# Fitting a minibinder to an Arm DNA-binding domain-containing protein

The surface our binder covers is mostly helical, rich in aromatic and aliphatic side chains, and dotted with lysines and arginines. It belongs to an Arm DNA-binding domain-containing protein from Weissella confusa. The binder has 66 residues and presents two helices joined by a loop.

Target sequence: MSVYKTDTGWRVEISFKDTTGKYRKKGKRGFKTKKEAEAWAAEYSVANSKPTLQKGTLTLFSDYFDEYQQLRFDAGLKETTKESWYAVRKYVVDVYFKNVTLDQITRQMYQAFLNDYSSDKKRKSVLKRHQIMKQVIEQA

Starting binder: SPPPSLEELQEMVVSAFMRFLIYLMQYIDAVENGDAEDSEVTEEDVQEAHREFLDALDAYERALNQ

Predicted structure:
Amino acid sequence: MSVYKTDTGWRVEISFKDTTGKYRKKGKRGFKTKKEAEAWAAEYSVANSKPTLQKGTLTLFSDYFDEYQQLRFDAGLKETTKESWYAVRKYVVDVYFKNVTLDQITRQMYQAFLNDYSSDKKRKSVLKRHQIMKQVIEQA
Amino acid sequence: SPPPSLEELQEMVVSAFMRFLIYLMQYIDAVENGDAEDSEVTEEDVQEAHREFLDALDAYERALNQ
Repeated sequence: MSVYKTDTGWRVEISFKDTTGKYRKKGKRGFKTKKEAEAWAAEYSVANSKPTLQKGTLTLFSDYFDEYQQLRFDAGLKETTKESWYAVRKYVVDVYFKNVTLDQITRQMYQAFLNDYSSDKKRKSVLKRHQIMKQVIEQA
Repeated sequence: SPPPSLEELQEMVVSAFMRFLIYLMQYIDAVENGDAEDSEVTEEDVQEAHREFLDALDAYERALNQ
């Protein structure tokens, strides 16, 4: 971890092994204080490192999510971040992946989720969501 | 180091997918509420998580064809 002051505030750079086992570098700048930069880096490293869970293919995706969530929450996520996890559990996992086992997470299921989620009428600002999904997905 | 097993590759797919879903929800909520500037998760973070997920899927599918 490298933390240093720049013209725009504090900058941090970290190296970590991601959830796929590949080494990655991540940086963020514009923090008002050194402490904020360090806290972000610590939280990011925990949240984005390969999990220690080893689960069989017949595990429900919802059960895997709950155990993964517990590990991340124990690492000290901010309250606003925790709210996003609750929302994903309720509005994504429970809606699109109820009773789905890990071996059923396939490219076809992912594509079906994308199509449904980007056009979900029950969400506020359907147009904004569609635009965000298009920008995020088309870069892949 | 040895190549990952099919079970390890599948876990990588699932964990990458979960990370993508969390980042996506955080970013979408921030943009929809007009709080994108205050979001800890950026568009770039979501794009990177999405690429990671697709890379994991590709690796798993290739291993299944062996």

All structures and binding outcomes here come from computation, not measurement. Mutations are always in the binder, and each variant is compared with the parent, the best design up to that point.

## 1. F20R and E32R

Together, F20R and E32R in the first helix are predicted to weaken binding greatly. In the parent, Phe20 rests against target Ile137, and Glu32 forms salt bridges with target Arg123 and Arg129. The variant has no reliable bound arrangement. Charge at a nonpolar site and repulsion between arginines are both plausible causes, but we cannot separate them. The starting design remains the parent.

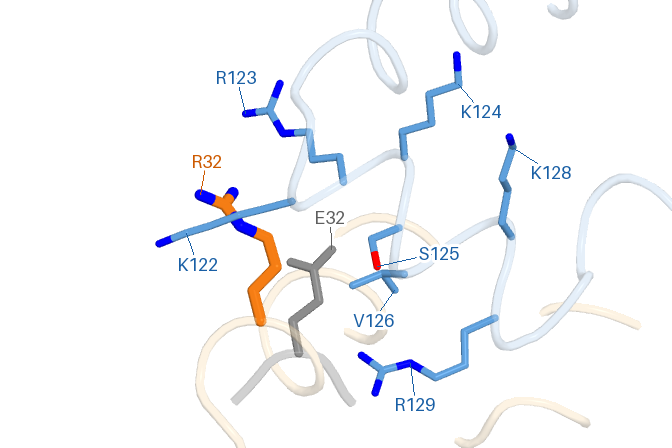
E32R near target Arg123, Ser125 and Arg129, with the old side chain gray, the new one orange and target residues blue. Here and below, any dashes link polar atoms that lie close in one sampled model; the text counts only contacts that most of the models share.

## 2. I28E

I28E, in the first helix, is expected to enhance affinity. Isoleucine makes nonpolar contacts with target Tyr117 and Ile132. Glutamate still lies against Tyr117 and adds a hydrogen bond to it. With target arginines nearby, this site probably suits an acidic group. I28E is carried forward.

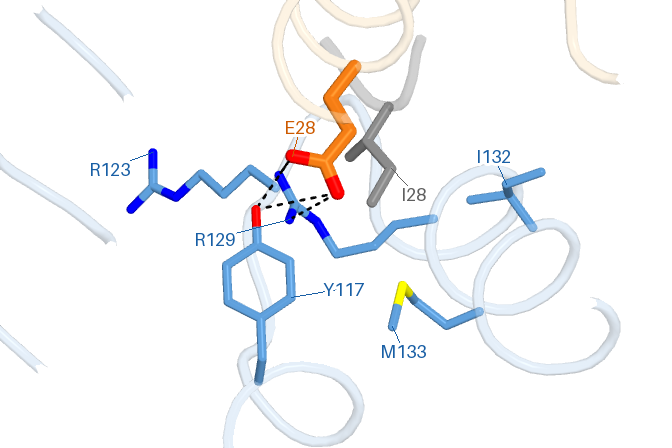
I28E with target Tyr117, Arg123, Arg129, Ile132 and Met133.

## 3. S39Q

The loop mutation S39Q leaves predicted binding about the same. Serine grazes target Lys28, whereas glutamine grazes target Lys128. Neither engages firmly, which may explain the indifference. The parent stays.

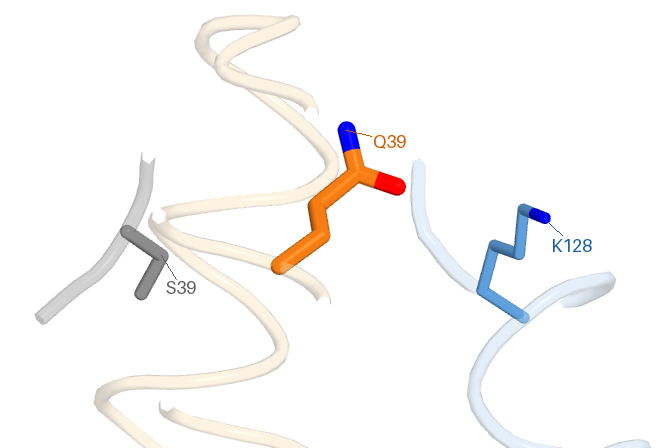
S39Q near target Lys128, with the old binder overlaid on the new pose.

## 4. E7W

With E7W, early in the first helix, expected affinity hardly moves. Glutamate only brushes target Gln54 and Lys55, and tryptophan finds no lasting partner. A large ring presumably needs a surface to cover before it can help. The mutation is dropped.

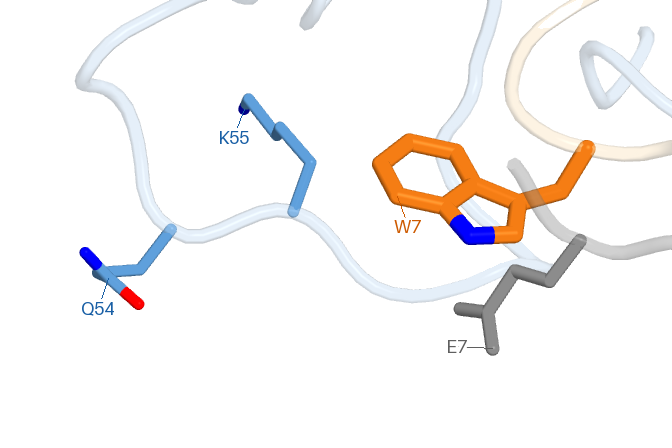
E7W near target Gln54 and Lys55.

## 5. E11R

Reversing a first-helix charge with E11R has little effect on predicted binding. Glutamate hydrogen-bonds to the backbone of target Gln54, and arginine also hydrogen-bonds to that residue while lying against it. One polar contact seems to substitute for another. We keep Glu11.

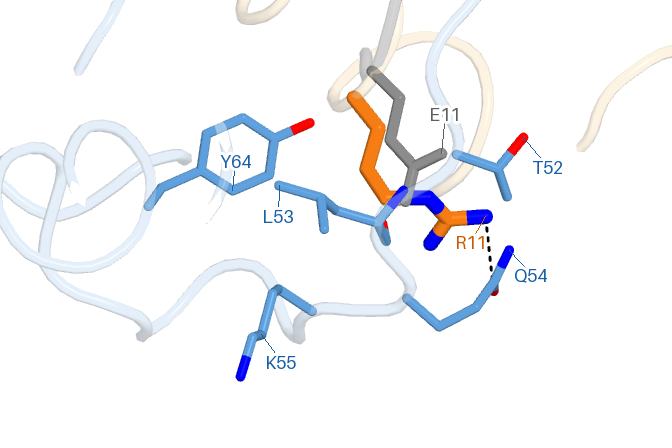
E11R beside target Thr52, Leu53, Gln54, Lys55 and Tyr64.

## 6. Q26R

Expected affinity holds steady with Q26R in the first helix. Both side chains touch target Ser84, and arginine adds a salt bridge to target Glu43. The cost of taking charged groups out of water may offset that attraction. Gln26 stays.

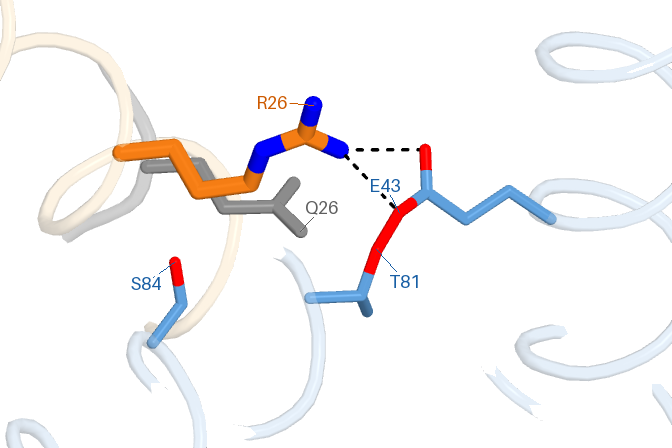
Q26R with target Glu43, Thr81 and Ser84.

## 7. E52A

E52A, in the second helix, is predicted to leave binding essentially unchanged. Glutamate has no consistent partner in this parent, and alanine only skims target Asn48. There is apparently little to lose or gain, and the parent stands.

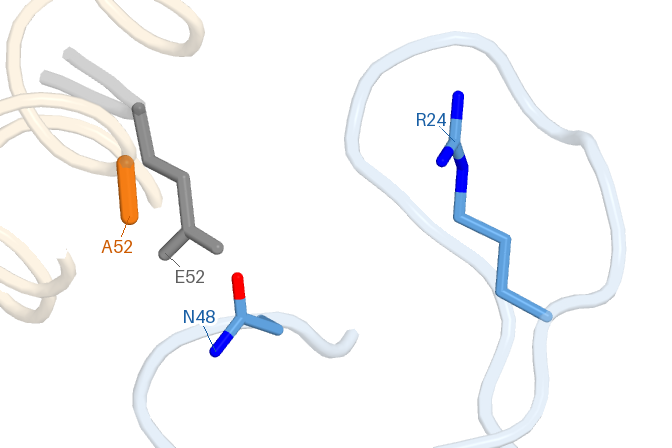
E52A near target Arg24 and Asn48.

## 8. S15Q

The first-helix mutation S15Q is predicted to strengthen binding. Serine scarcely reaches target Tyr64 and Tyr68. Glutamine lies against both rings and hydrogen-bonds to Tyr64, while binder Glu11 also gains a hydrogen bond to that tyrosine. A longer polar side chain likely suits residues that offer both a ring and a hydroxyl. S15Q joins I28E in the parent.

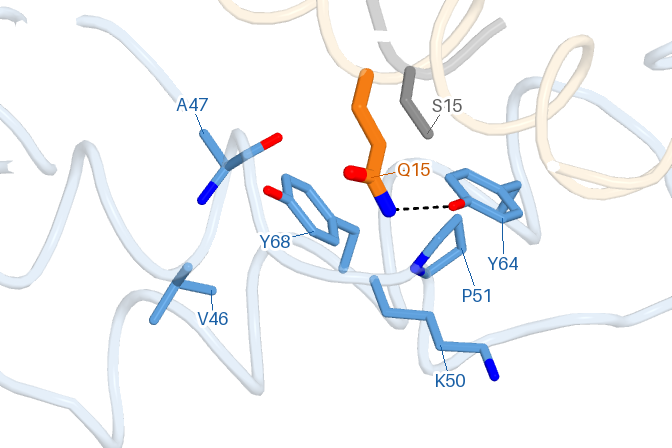
S15Q with target Lys50, Pro51, Tyr64 and Tyr68.

## 9. D29E

Lengthening a first-helix acid with D29E makes no appreciable difference to expected affinity. Aspartate lacks a regular partner in this parent, while glutamate hydrogen-bonds to target Ser84. That bond may merely replace one to water. Asp29 is retained.

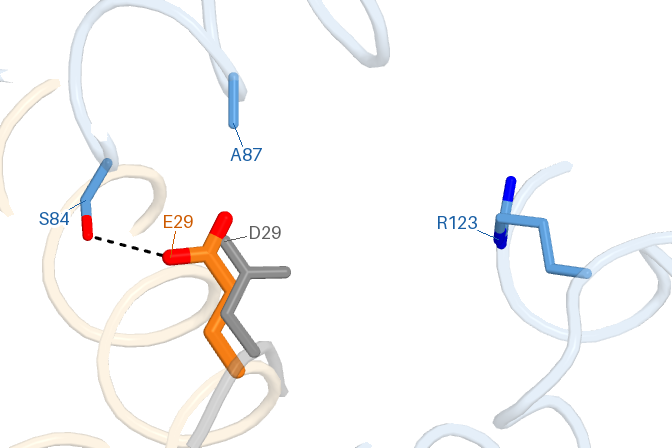
D29E near target Ser84, Ala87 and Arg123.

## 10. M25Y

Predicted binding is much the same after M25Y in the first helix. Methionine and tyrosine both cover target Ala87 and Val88. The site seems to accommodate a ring without rewarding it, so Met25 stays.

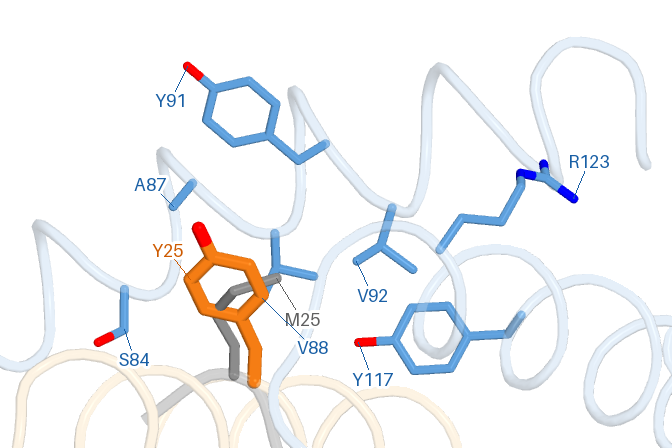
M25Y with target Ser84, Ala87, Val88 and Tyr91.

## 11. E28R

E28R, in the first helix, is expected to reduce affinity. In this parent, Glu28 hydrogen-bonds to target Tyr117 and forms a salt bridge with target Arg129. Arginine retains a hydrogen bond to Tyr117 but brings positive charge close to target Arg123 and Arg129. Binder Phe20 and His50 also lose contact with target Tyr110.

Comparing isoleucine, glutamate and arginine here suggests that charge matters, since the hydrogen bond alone does not distinguish the last two. We keep Glu28.

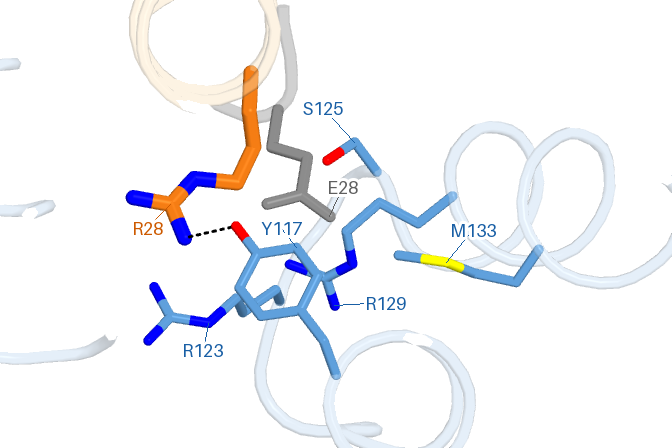
E28R with target Tyr117, Arg123 and Arg129.

## 12. E52G

Removing a second-helix side chain with E52G scarcely alters predicted binding. In this parent, glutamate forms a salt bridge with target Lys26, which glycine cannot replace. Taken with E52A, this suggests that the side chain contributes little. The parent is unchanged.

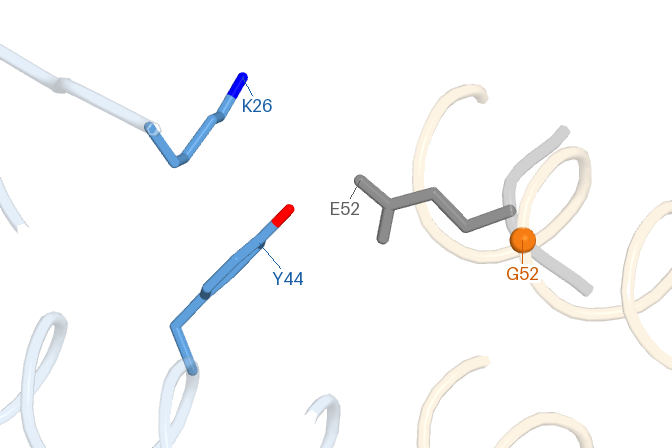
E52G near target Lys26 and Tyr44.

## 13. R19V

R19V, in the first helix, is predicted to weaken binding. Arginine has only glancing contact with target Tyr44, Ala47 and Asn48, as valine does with target Tyr68. Elsewhere, binder Glu11 no longer rests against target Tyr64, nor binder Phe20 against target Tyr110. The contacts at position 19 do not explain the result, though valine's low helix propensity could contribute. Arg19 stays.

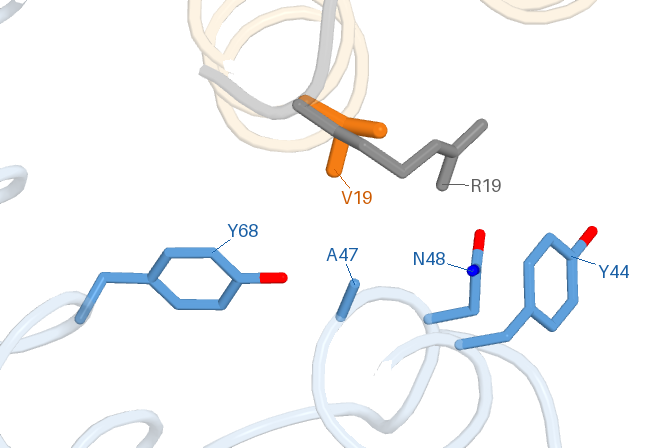
R19V near target Tyr44, Ala47, Asn48 and Tyr68.

## 14. M18I and F53V

Combining M18I in the first helix with F53V in the second is expected to enhance affinity. Met18 sits among target Phe61, Tyr64, Phe65 and Tyr68, and isoleucine keeps these neighbours while also reaching target Trp85. Val53, like the phenylalanine it replaces, touches target Tyr110. Binder Phe20 gains contact with target Leu114, and binder Leu54 with Tyr110, although some polar contacts are lost.

The branched side chains may allow a closer nonpolar fit, but neither mutation is tested alone, so neither can take the credit. Both enter the parent.

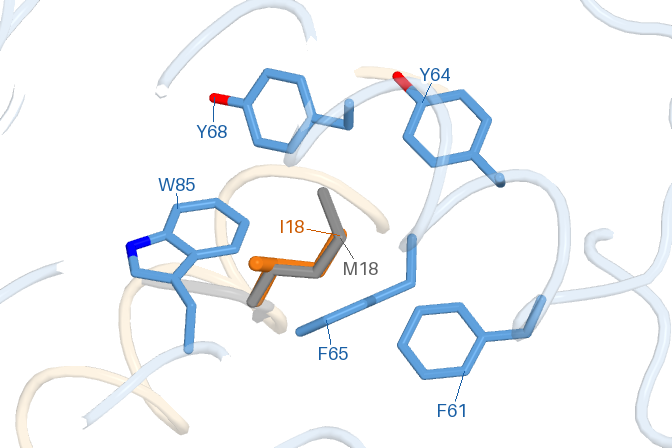
M18I among target Phe61, Tyr64, Phe65, Tyr68 and Trp85.

## 15. F20L

Expected affinity stays roughly level with F20L in the first helix. Phenylalanine spans target Tyr110, Leu114 and Val136, while leucine retains only Tyr110. A smaller nonpolar residue appears sufficient here. Phe20 remains in the parent.

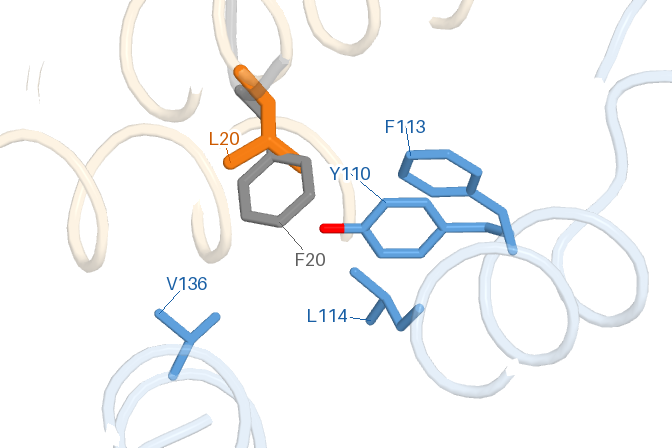
F20L with target Tyr110, Phe113, Leu114 and Val136.

## 16. D58H

D58H, in the second helix, produces no clear shift in predicted binding. Aspartate forms a salt bridge with target Arg107, which histidine only just reaches. Binder Glu61 also pairs with that arginine, perhaps making the loss tolerable. We keep Asp58.

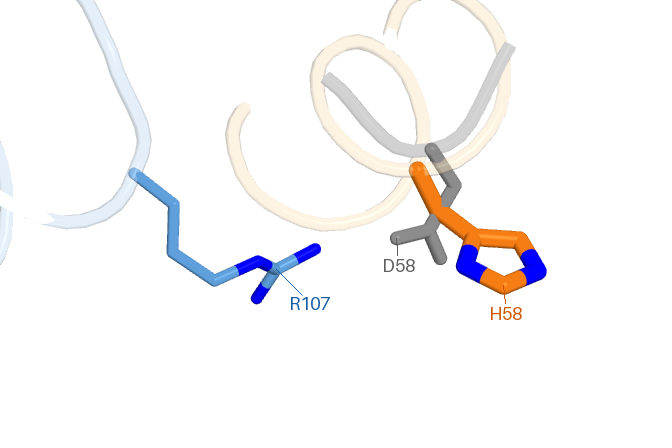
D58H beside target Arg107.

## The resulting design

The best design is variant 14, carrying S15Q, M18I, I28E and F53V. It is predicted to bind far more strongly than the starting design, and its interface is modelled with confidence.

Final binder: SPPPSLEELQEMVVQAFIRFLIYLMQYEDAVENGDAEDSEVTEEDVQEAHREVLDALDAYERALNQ

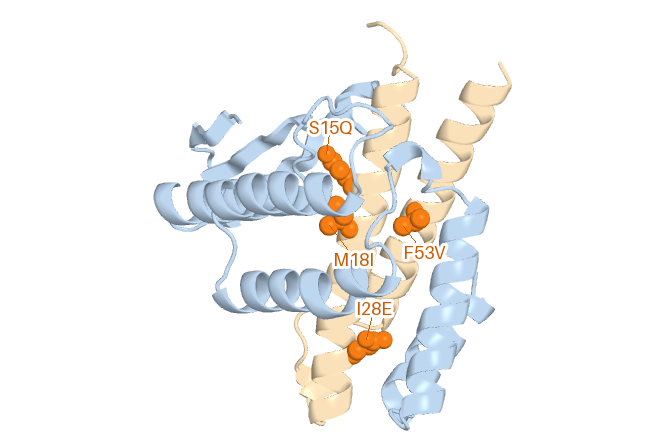
The final complex, with the target pale blue, the binder pale orange and side chains that differ from the start as orange spheres.

## What this target wants from a binder

The predictions favor a nonpolar stripe along the first helix. Binder Val14, Phe17 and Ile18 meet the aromatic patch around target Phe61 and Tyr64. Binder Leu21, Ile22 and Met25 cover target Val88 and its neighbours, while Leu24 meets target Tyr117 and Met133. Binder Phe20 and the second helix's His50, Val53, Leu54 and Leu57 gather around target Tyr110. Many of these positions are never varied, so their importance is inferred from contacts. Ile18 and Val53 are favored as a pair, and leucine at 20 or tyrosine at 25 is tolerated.

Among polar side chains, the predictions favor glutamine at binder position 15, reaching target Tyr64 and Tyr68, and glutamate at 28, reaching target Tyr117 and Arg129. Binder Asp29 and Glu32 add further negative charge beside that arginine.

They disfavor arginine at 28, valine in place of Arg19, and arginines at 20 and 32 together. The substitutions tried at binder positions 7, 11, 26, 29, 39, 52 and 58 change little, so an extra hydrogen bond or salt bridge does not by itself promise higher predicted affinity.